Q: What is the target, and how does the starting design sit on it?

A: The target is a DUF1573 domain-containing protein from Bacteroidota, possibly just one domain of it, and the binder is an 89-residue minibinder.

Target: MKTIFLTIVSFCFSAFAYTQETNTVVTDNPNAPEISFDKEAHDFGKIEKAGNGSCIFKFTNIGKEPLTLTNVKASCGCTTPYWPKEPIESGKSAEIKVKYDTNRIGKFSKTISVYSNAKTSMKRLKISGEVYDPYDAGAPIKEESPFSPKAQ

Starting design: DDELHFPLQFEEEEDYYRSQQFLQQLYQLLNQQYGSYDVDNPAFRRWLRRYLRQHFGQFLQQNQIPYDFDEADVEELLRYFLRFLRRQQ

Predicted complex (target, then binder):
């Protein structure tokens, strides 16, 4: 019993140390590019239909090597990102422009995924707001059934 | 000026196909399980909006379809399906 317990404890320490090493694969490049956004969310508030659904996400390369955006991807085709394809040098800033389709009525919340060669290889941005139609004044709602008996 | 275009864009073509199947099943349900409906009836449109919000949202989650489903998507899907129903008359 004592020998078995000591063996189990020794094995657990070895497995724990091995697991720690395999679970913490970190790039050891201290000069790797790193991306820093001045904001990671934009609330448009209320926008009139066909109004301005554009916003800008400014970012800076706070690393020492050139930063390259490899892809910028919206959660739906209703949201169009525009981003620089050229590398961003150390300490320099650039912008991602995001355009939402404001012909779509209603509250929205969409995610933009920014992929790069930075140490933090993916960053998420968010846009939200509500598009309304100023010519759609609500009429009084009468209480009616959504279905009628079938005529047969 | 084209035919009906499904308004939600998925990365995987399979998820588009599954979403179309959901709407076809709803169409069959409307024709078999409920009384008559009028696509211009505001009460029917409100019922259909609630149905899509709840059940299409659950469908996306149950099938692990990655999509930020919001109220603007509900309105687009509602508009699409109402146009579809009109064409079946």
């Amino acid at each position: 019993m004592k020998t078995i317990f000591l063996t189990i404890v020794s094995f657990c320490f070895s497995a724990f140390a091995y697991t720690q090493e395999t679970n913490t694969v970190v790039t050891d490049n201290p000069n790797a590019p790193e991306i820093s956004f001045d904001k990671e969310a934009h609330d448009f508030g209320k926008i009139e239909k066909a109004g301005n659904g554009s916003c800008i996400f400014k970012f800076t390369n706070i690393g020492k090597e050139p930063l390259t955006l490899t892809n910028v991807k919206a959660s739906c085709g209703c949201t169009t990102p525009y981003w620089p394809k050229e590398p961003i040098e150390s300490g320099k800033s650039a912008e991602i422009k995001v355009k939402y389709d404001t012909n779509r009525i209603g509250k929205f919340s969409k995610t933009i995924s920014v992929y790069s060669n930075a140490k933090t290889s993916m960053k998420r941005l968010k846009i939200s707001g509500e598009v309304y139609d100023p010519y759609d004044a609500g009429a009084p709602i009468k209480e009616e059934s959504p279905f009628s008996p079938k005529a047969q | 000026d084209d035919e009906l275009h499904f308004p939600l864009q998925f990365e995987e073509e399979e998820d588009y196909y599954r979403s179309q199947q959901f709407l076809q099943q709803l169409y069959q349900l409307l024709n078999q399980q409920y009384g008559s409906y009028d696509v211009d009836n505001p009460a029917f449109r409100r019922w259909l909006r609630r149905y899509l919000r709840q059940h299409f949202g659950q469908f996306l989650q149950q099938n692990q379809i990655p999509y930020d489903f919001d109220e603007a998507d509900v309105e687009e899907l509602l508009r699409y399906f109402l146009r579809f129903l009109r064409r079946q008359q």

All structures here are modeled, and every verdict on binding is a prediction from a computed interface score, not a measurement.

Binder residues Leu30, Tyr34, Tyr37, Ala43, Phe44 and Trp47 gather around target Pro146 and Phe147, in a loop near the target's C-terminus. The binder's stretch from Asp68 to Glu76 follows the target strand from Lys107 to Thr111, making hydrogen bonds to it and salt bridges with Lys110 and nearby Arg104.

Q: What does p.Asn41Thr do, in the loop before binder helix 3?

A: It is predicted to be harmful. Asn41 hydrogen-bonds to the backbone of target Ser145, whereas Thr41 keeps no lasting contact, and binder Ala43 loses touch with target Glu144. The shorter, branched threonine probably cannot reach that backbone.

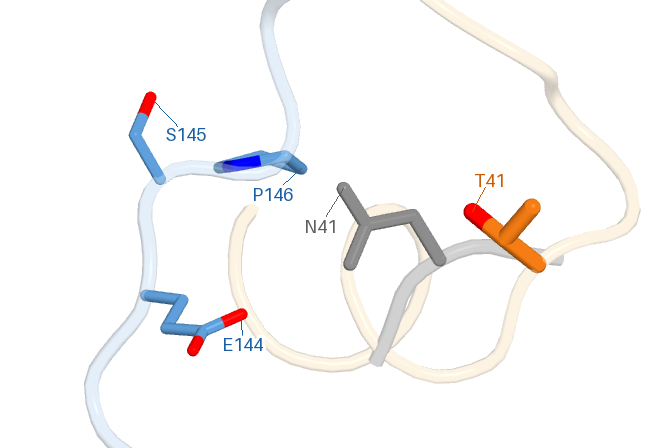
Binder p.Asn41Thr near target Glu144, Ser145 and Pro146, with the old side chain gray, the new one orange and target residues blue. In every panel, a dashed line is a polar contact in that particular model; some don't hold up in repeat predictions, and the text doesn't count them.

Q: And p.Asp68His/p.Ala72Val?

A: This variant is far less likely to bind, by the model. Asp68 had hydrogen-bonded to target Ser75, Lys110 and Thr111, and Ala72, in helix 4, had paired its backbone with target Lys107. The variant has no reliable placement. Lost charge or crowding by valine could be responsible, but the effects cannot be separated.

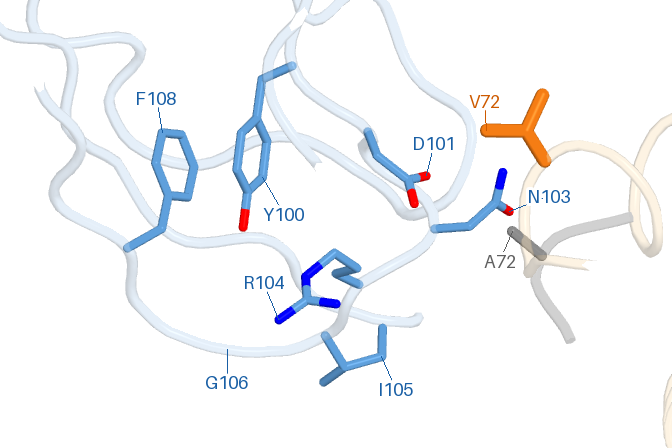
Binder p.Ala72Val among target Tyr100, Asp101, Arg104, Gly106 and neighbors.

Q: What about p.Arg46Pro/p.Ala72Lys?

A: It is far inferior by the score, and its position on the target is uncertain. Arg46 had only grazed target Ile141 and Lys142, but proline could disrupt helix 3. Lysine at 72 would bring bulk and positive charge near target Lys107. Either might explain the result.

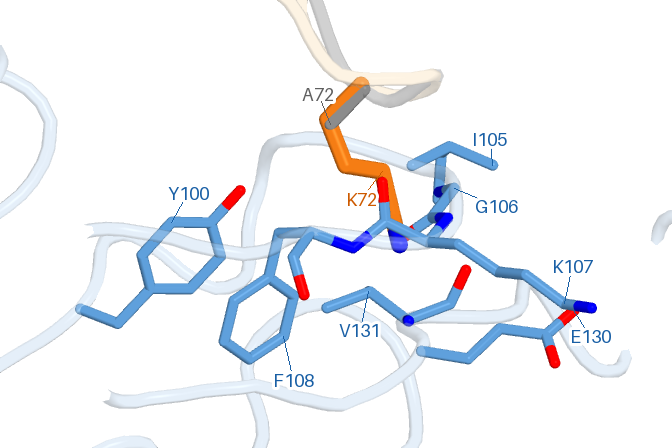
Binder p.Ala72Lys, laid onto the earlier pose, near target Tyr100, Ile105, Lys107 and Phe108.

Q: How does p.Pro7Leu fare, in helix 1?

A: It is predicted to be helpful and becomes the running best. Pro7 had no stable contact, and Leu7 only brushes target Cys76. However, binder Phe6 now rests against target Gly77 and pairs backbones with it, while the backbone of binder Tyr34 gains a hydrogen bond to target Lys150. Removing proline's rigid ring may let the neighboring chain settle against the target.

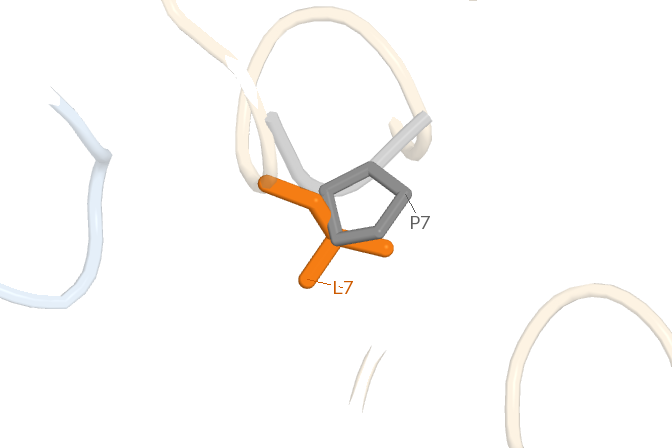
Binder p.Pro7Leu, with the old binder laid onto the new pose and no target residue close enough to draw.

Q: With Leu7 carried forward, what does p.Asp68Glu do?

A: It is predicted to be harmless, without a gain. In the running best, this loop aspartate hydrogen-bonds to target Ser109. The longer glutamate keeps that bond, lies against the serine and reaches target Lys126 for a salt bridge. The added contacts bring no evident benefit, and Asp68 stays.

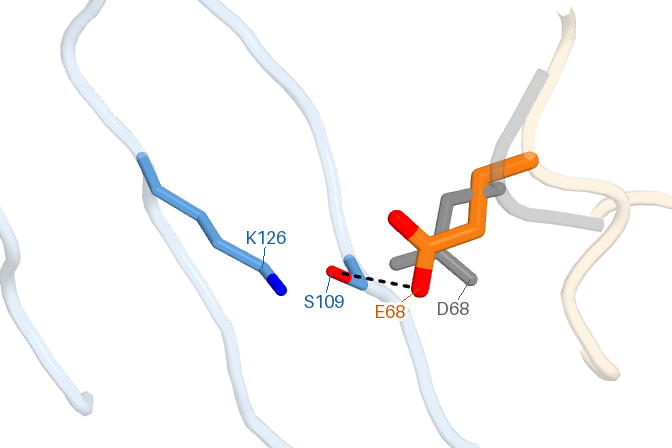
Binder p.Asp68Glu with target Ser109 and Lys126.

Q: And p.Glu76Ile, in helix 4?

A: The model makes it less likely to bind. Both side chains lie against target Arg104, but isoleucine offers no negative charge to complement it, a plausible cost. Contacts also shift elsewhere: binder Gln9 gains a hydrogen bond to target Gly77, while binder Phe6 loses its hold on that glycine.

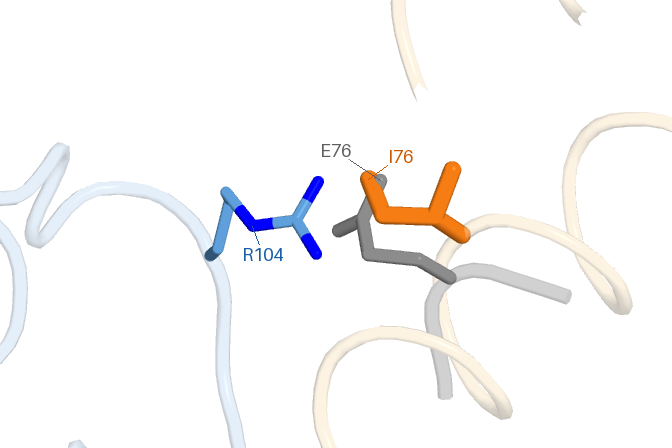
Binder p.Glu76Ile beside target Arg104.

Q: What happens with p.Glu12Tyr?

A: The score is essentially unchanged. Neither residue at this loop position stays in contact with the target, which probably explains why trading an acid for a ring matters so little.

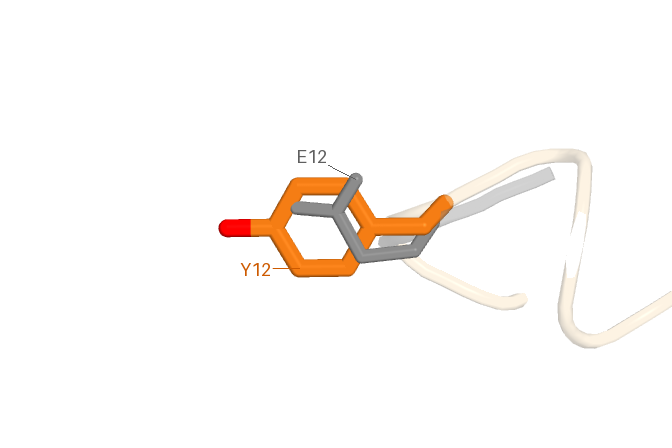
Binder p.Glu12Tyr, with no target residue close enough to draw.

Q: What about p.Gly35Leu, in the loop after helix 2?

A: It is predicted to be harmless and is not kept. Gly35 skims target Phe147, Ser148 and Lys150. Leu35 settles against Phe147, and backbone hydrogen bonding shifts around it, but binder Tyr34 loses its own contact with that ring. One hydrophobic contact seems to replace another.

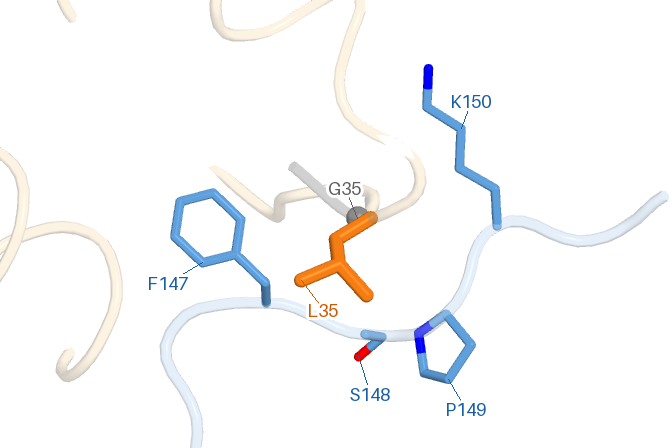
Binder p.Gly35Leu with target Phe147, Ser148, Pro149 and Lys150.

Q: And next door, p.Ser36Gln?

A: It is about as likely to bind as the running best, by the model, so Ser36 stays. Glutamine adds a contact with target Lys150 and preserves the backbone pairing with target Ser148, a link that needs no particular side chain.

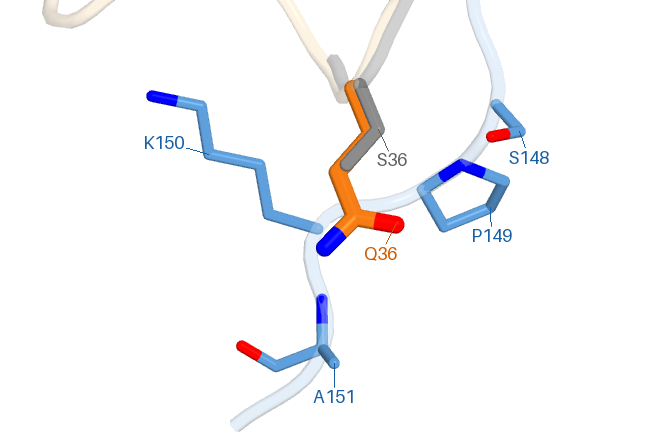
Binder p.Ser36Gln with target Ser148, Pro149, Lys150 and Ala151.

Q: How does p.Leu8Phe/p.Glu76Asp compare?

A: It is superior by the score, and both substitutions join the running best. Loop residue 8 only brushes target Ser75, before and after. Asp76 forms a salt bridge with target Arg104, where glutamate merely lay alongside, and binder Ala72 now contacts that arginine too. A better-placed charge is an attractive explanation, though neither substitution is tested alone.

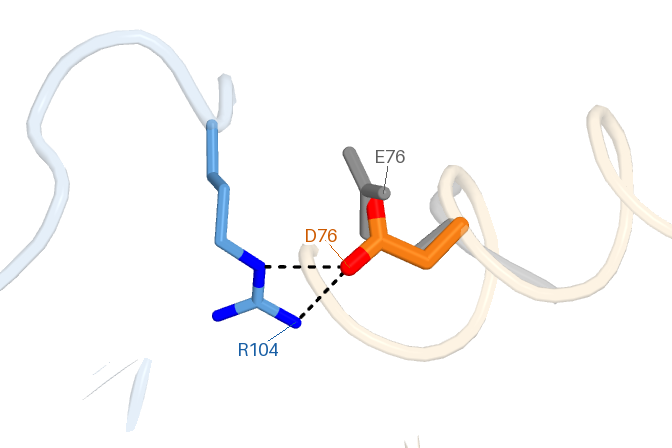
Binder p.Glu76Asp beside target Arg104.

Q: What does p.Leu7Val/p.Trp47Tyr do?

A: It is predicted to be very harmful. Trp47, in helix 3, covers target Pro146 and Phe147, while the smaller tyrosine reaches only Phe147. Val7 keeps a faint contact with target Cys76 but loses one with Ser75. Uncovering Pro146 may be costly, although valine could share the blame.

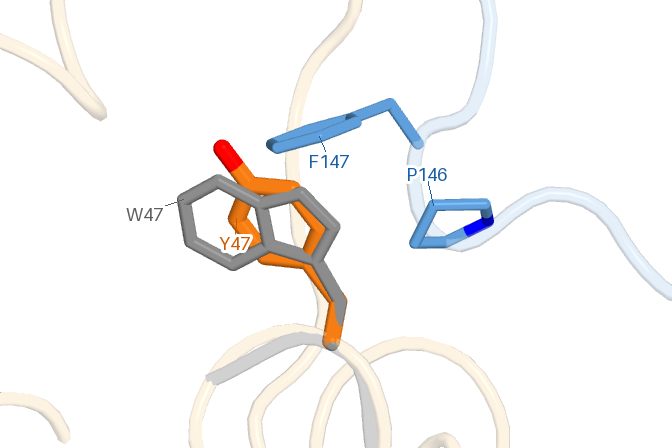
Binder p.Trp47Tyr with target Pro146 and Phe147.

Q: And p.Ala43Trp/p.Asp70Ile?

A: Binding is much less likely, by the model, which finds no convincing arrangement. Ala43 had fitted against target Glu144 and Pro146, where tryptophan may be too large. Loop residue Asp70 had lain against target Lys107 and Phe108, hydrogen-bonded to the Ser109 backbone and formed a salt bridge with Lys110. Isoleucine cannot make those polar links, but its share of the loss is unknown.

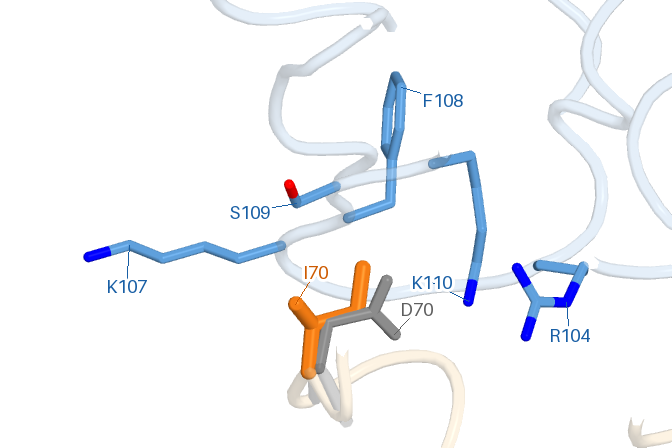
Binder p.Asp70Ile, laid onto the earlier pose, with target Arg104 and Lys107 through Lys110.

Q: What does p.Asp68Glu do with Phe8 and Asp76 present?

A: Again it is predicted to be harmless, and Asp68 remains. Glutamate keeps the hydrogen bond to target Ser109 and adds the salt bridge with Lys126, while binder Tyr67 loses a hydrogen bond to the target's Ser75 backbone. Either acid seems to suit the site.

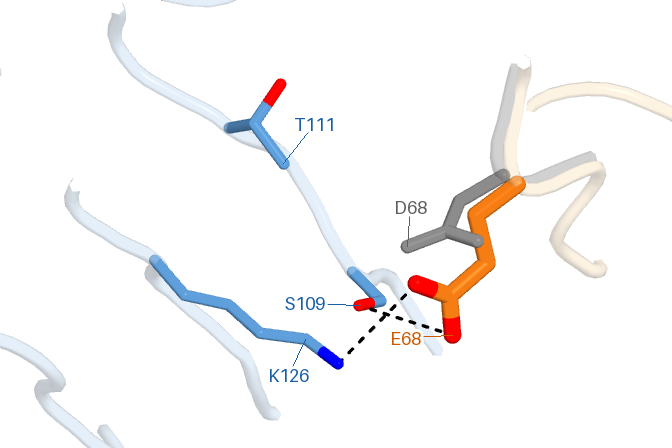
Binder p.Asp68Glu with target Ser109, Thr111 and Lys126.

Q: What about p.Phe6Leu/p.Arg46Leu?

A: The score marks it as far inferior. Leu6 hardly reaches target Gly77, losing phenylalanine's close fit and backbone pairing, and Leu46 gives up arginine's light contact with target Ile141 and Lys142. Binder Gln9 and Tyr67 also lose hydrogen bonds to target Ser75, and binder Glu11 its salt bridge with target Arg124. Phe6 may anchor this region, though the paired substitutions leave that open.

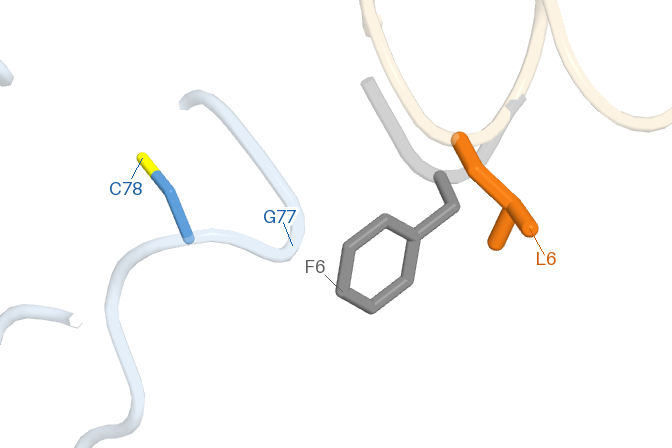
Binder p.Phe6Leu with target Gly77 and Cys78.

Q: How does p.Asp70Glu fare?

A: It is more likely to bind, by the model, and becomes the running best. Glu70 lies along target Lys107, Phe108 and Ser109, and binder Asp68 gains contact with Ser109. Yet aspartate's hydrogen bond and its salt bridge with target Lys110 disappear, as does binder Glu71's backbone pairing with target Lys107. The longer side chain may fit the strand better, but the contacts do not clearly explain the gain.

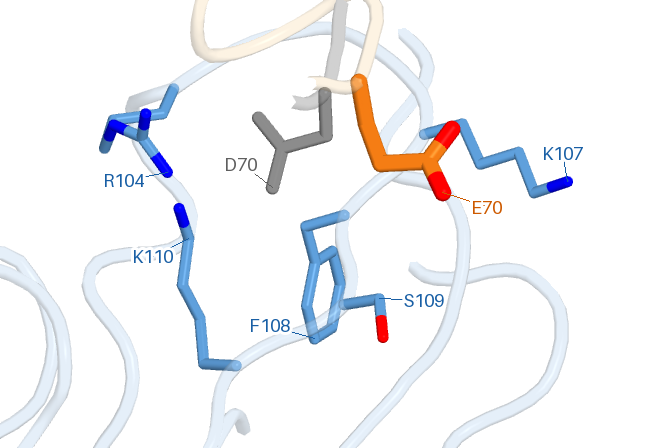
Binder p.Asp70Glu with target Arg104 and Lys107 through Lys110.

Q: And p.Gly35Tyr?

A: Its predicted effect is neutral, so Gly35 stays. Like leucine, tyrosine turns glycine's glancing contact with target Phe147 into a close one while binder Tyr34 loses that ring. Binder Tyr34 and Ser36 gain hydrogen bonds to target Lys150 and Ser148, respectively, without a net benefit.

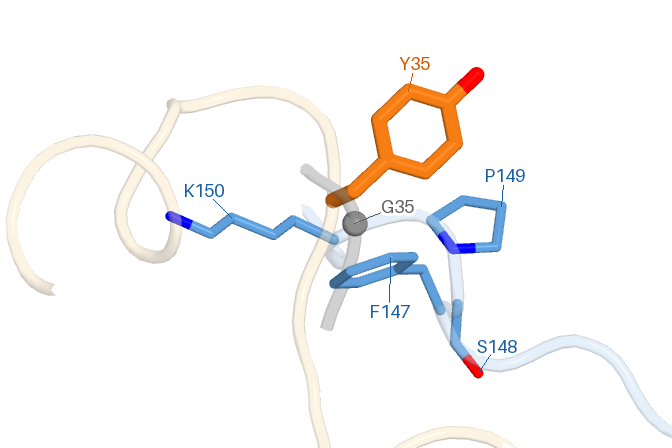
Binder p.Gly35Tyr with target Phe147, Ser148, Pro149 and Lys150.

Q: Which design is best overall?

A: The one carrying p.Pro7Leu/p.Leu8Phe/p.Asp70Glu/p.Glu76Asp. It is far superior to the start by the score, and its interface is predicted with confidence.

Final design: DDELHFLFQFEEEEDYYRSQQFLQQLYQLLNQQYGSYDVDNPAFRRWLRRYLRQHFGQFLQQNQIPYDFEEADVEDLLRYFLRFLRRQQ

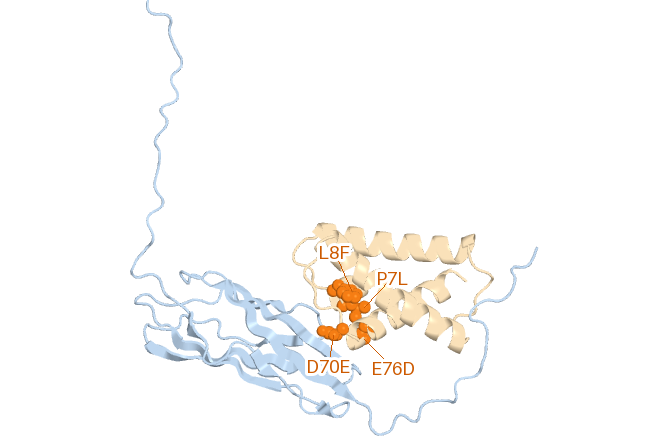
The final complex, with the target pale blue, the binder pale orange and side chains that differ from the start as orange spheres.

Q: What does this target want from a binder?

A: The predictions favor a hydrophobic, largely aromatic cradle for target Pro146 and Phe147, built from binder Leu30, Tyr34, Tyr37, Ala43, Phe44 and Trp47, with Asn41 reaching the target's Ser145 backbone.

Along the target's basic surface they favor acids: either one at binder position 68, glutamate at 70, and aspartates at 73 and 76 facing target Arg104. Binder Ala72 pairs backbones with target Lys107.

At the target's Ser75 to Gly77 loop, they favor backbone pairing through binder Phe6 and Gln9, with leucine over proline at 7. Binder positions 12, 35 and 36 tolerate the larger side chains tried, with no predicted gain.

The predictions argue against threonine at binder position 41 and isoleucine at 76. On the weaker evidence of paired substitutions, they also discourage enlarging Ala43 or Ala72, shrinking Phe6 or Trp47, removing the acids at 68 or 70, and putting proline in helix 3.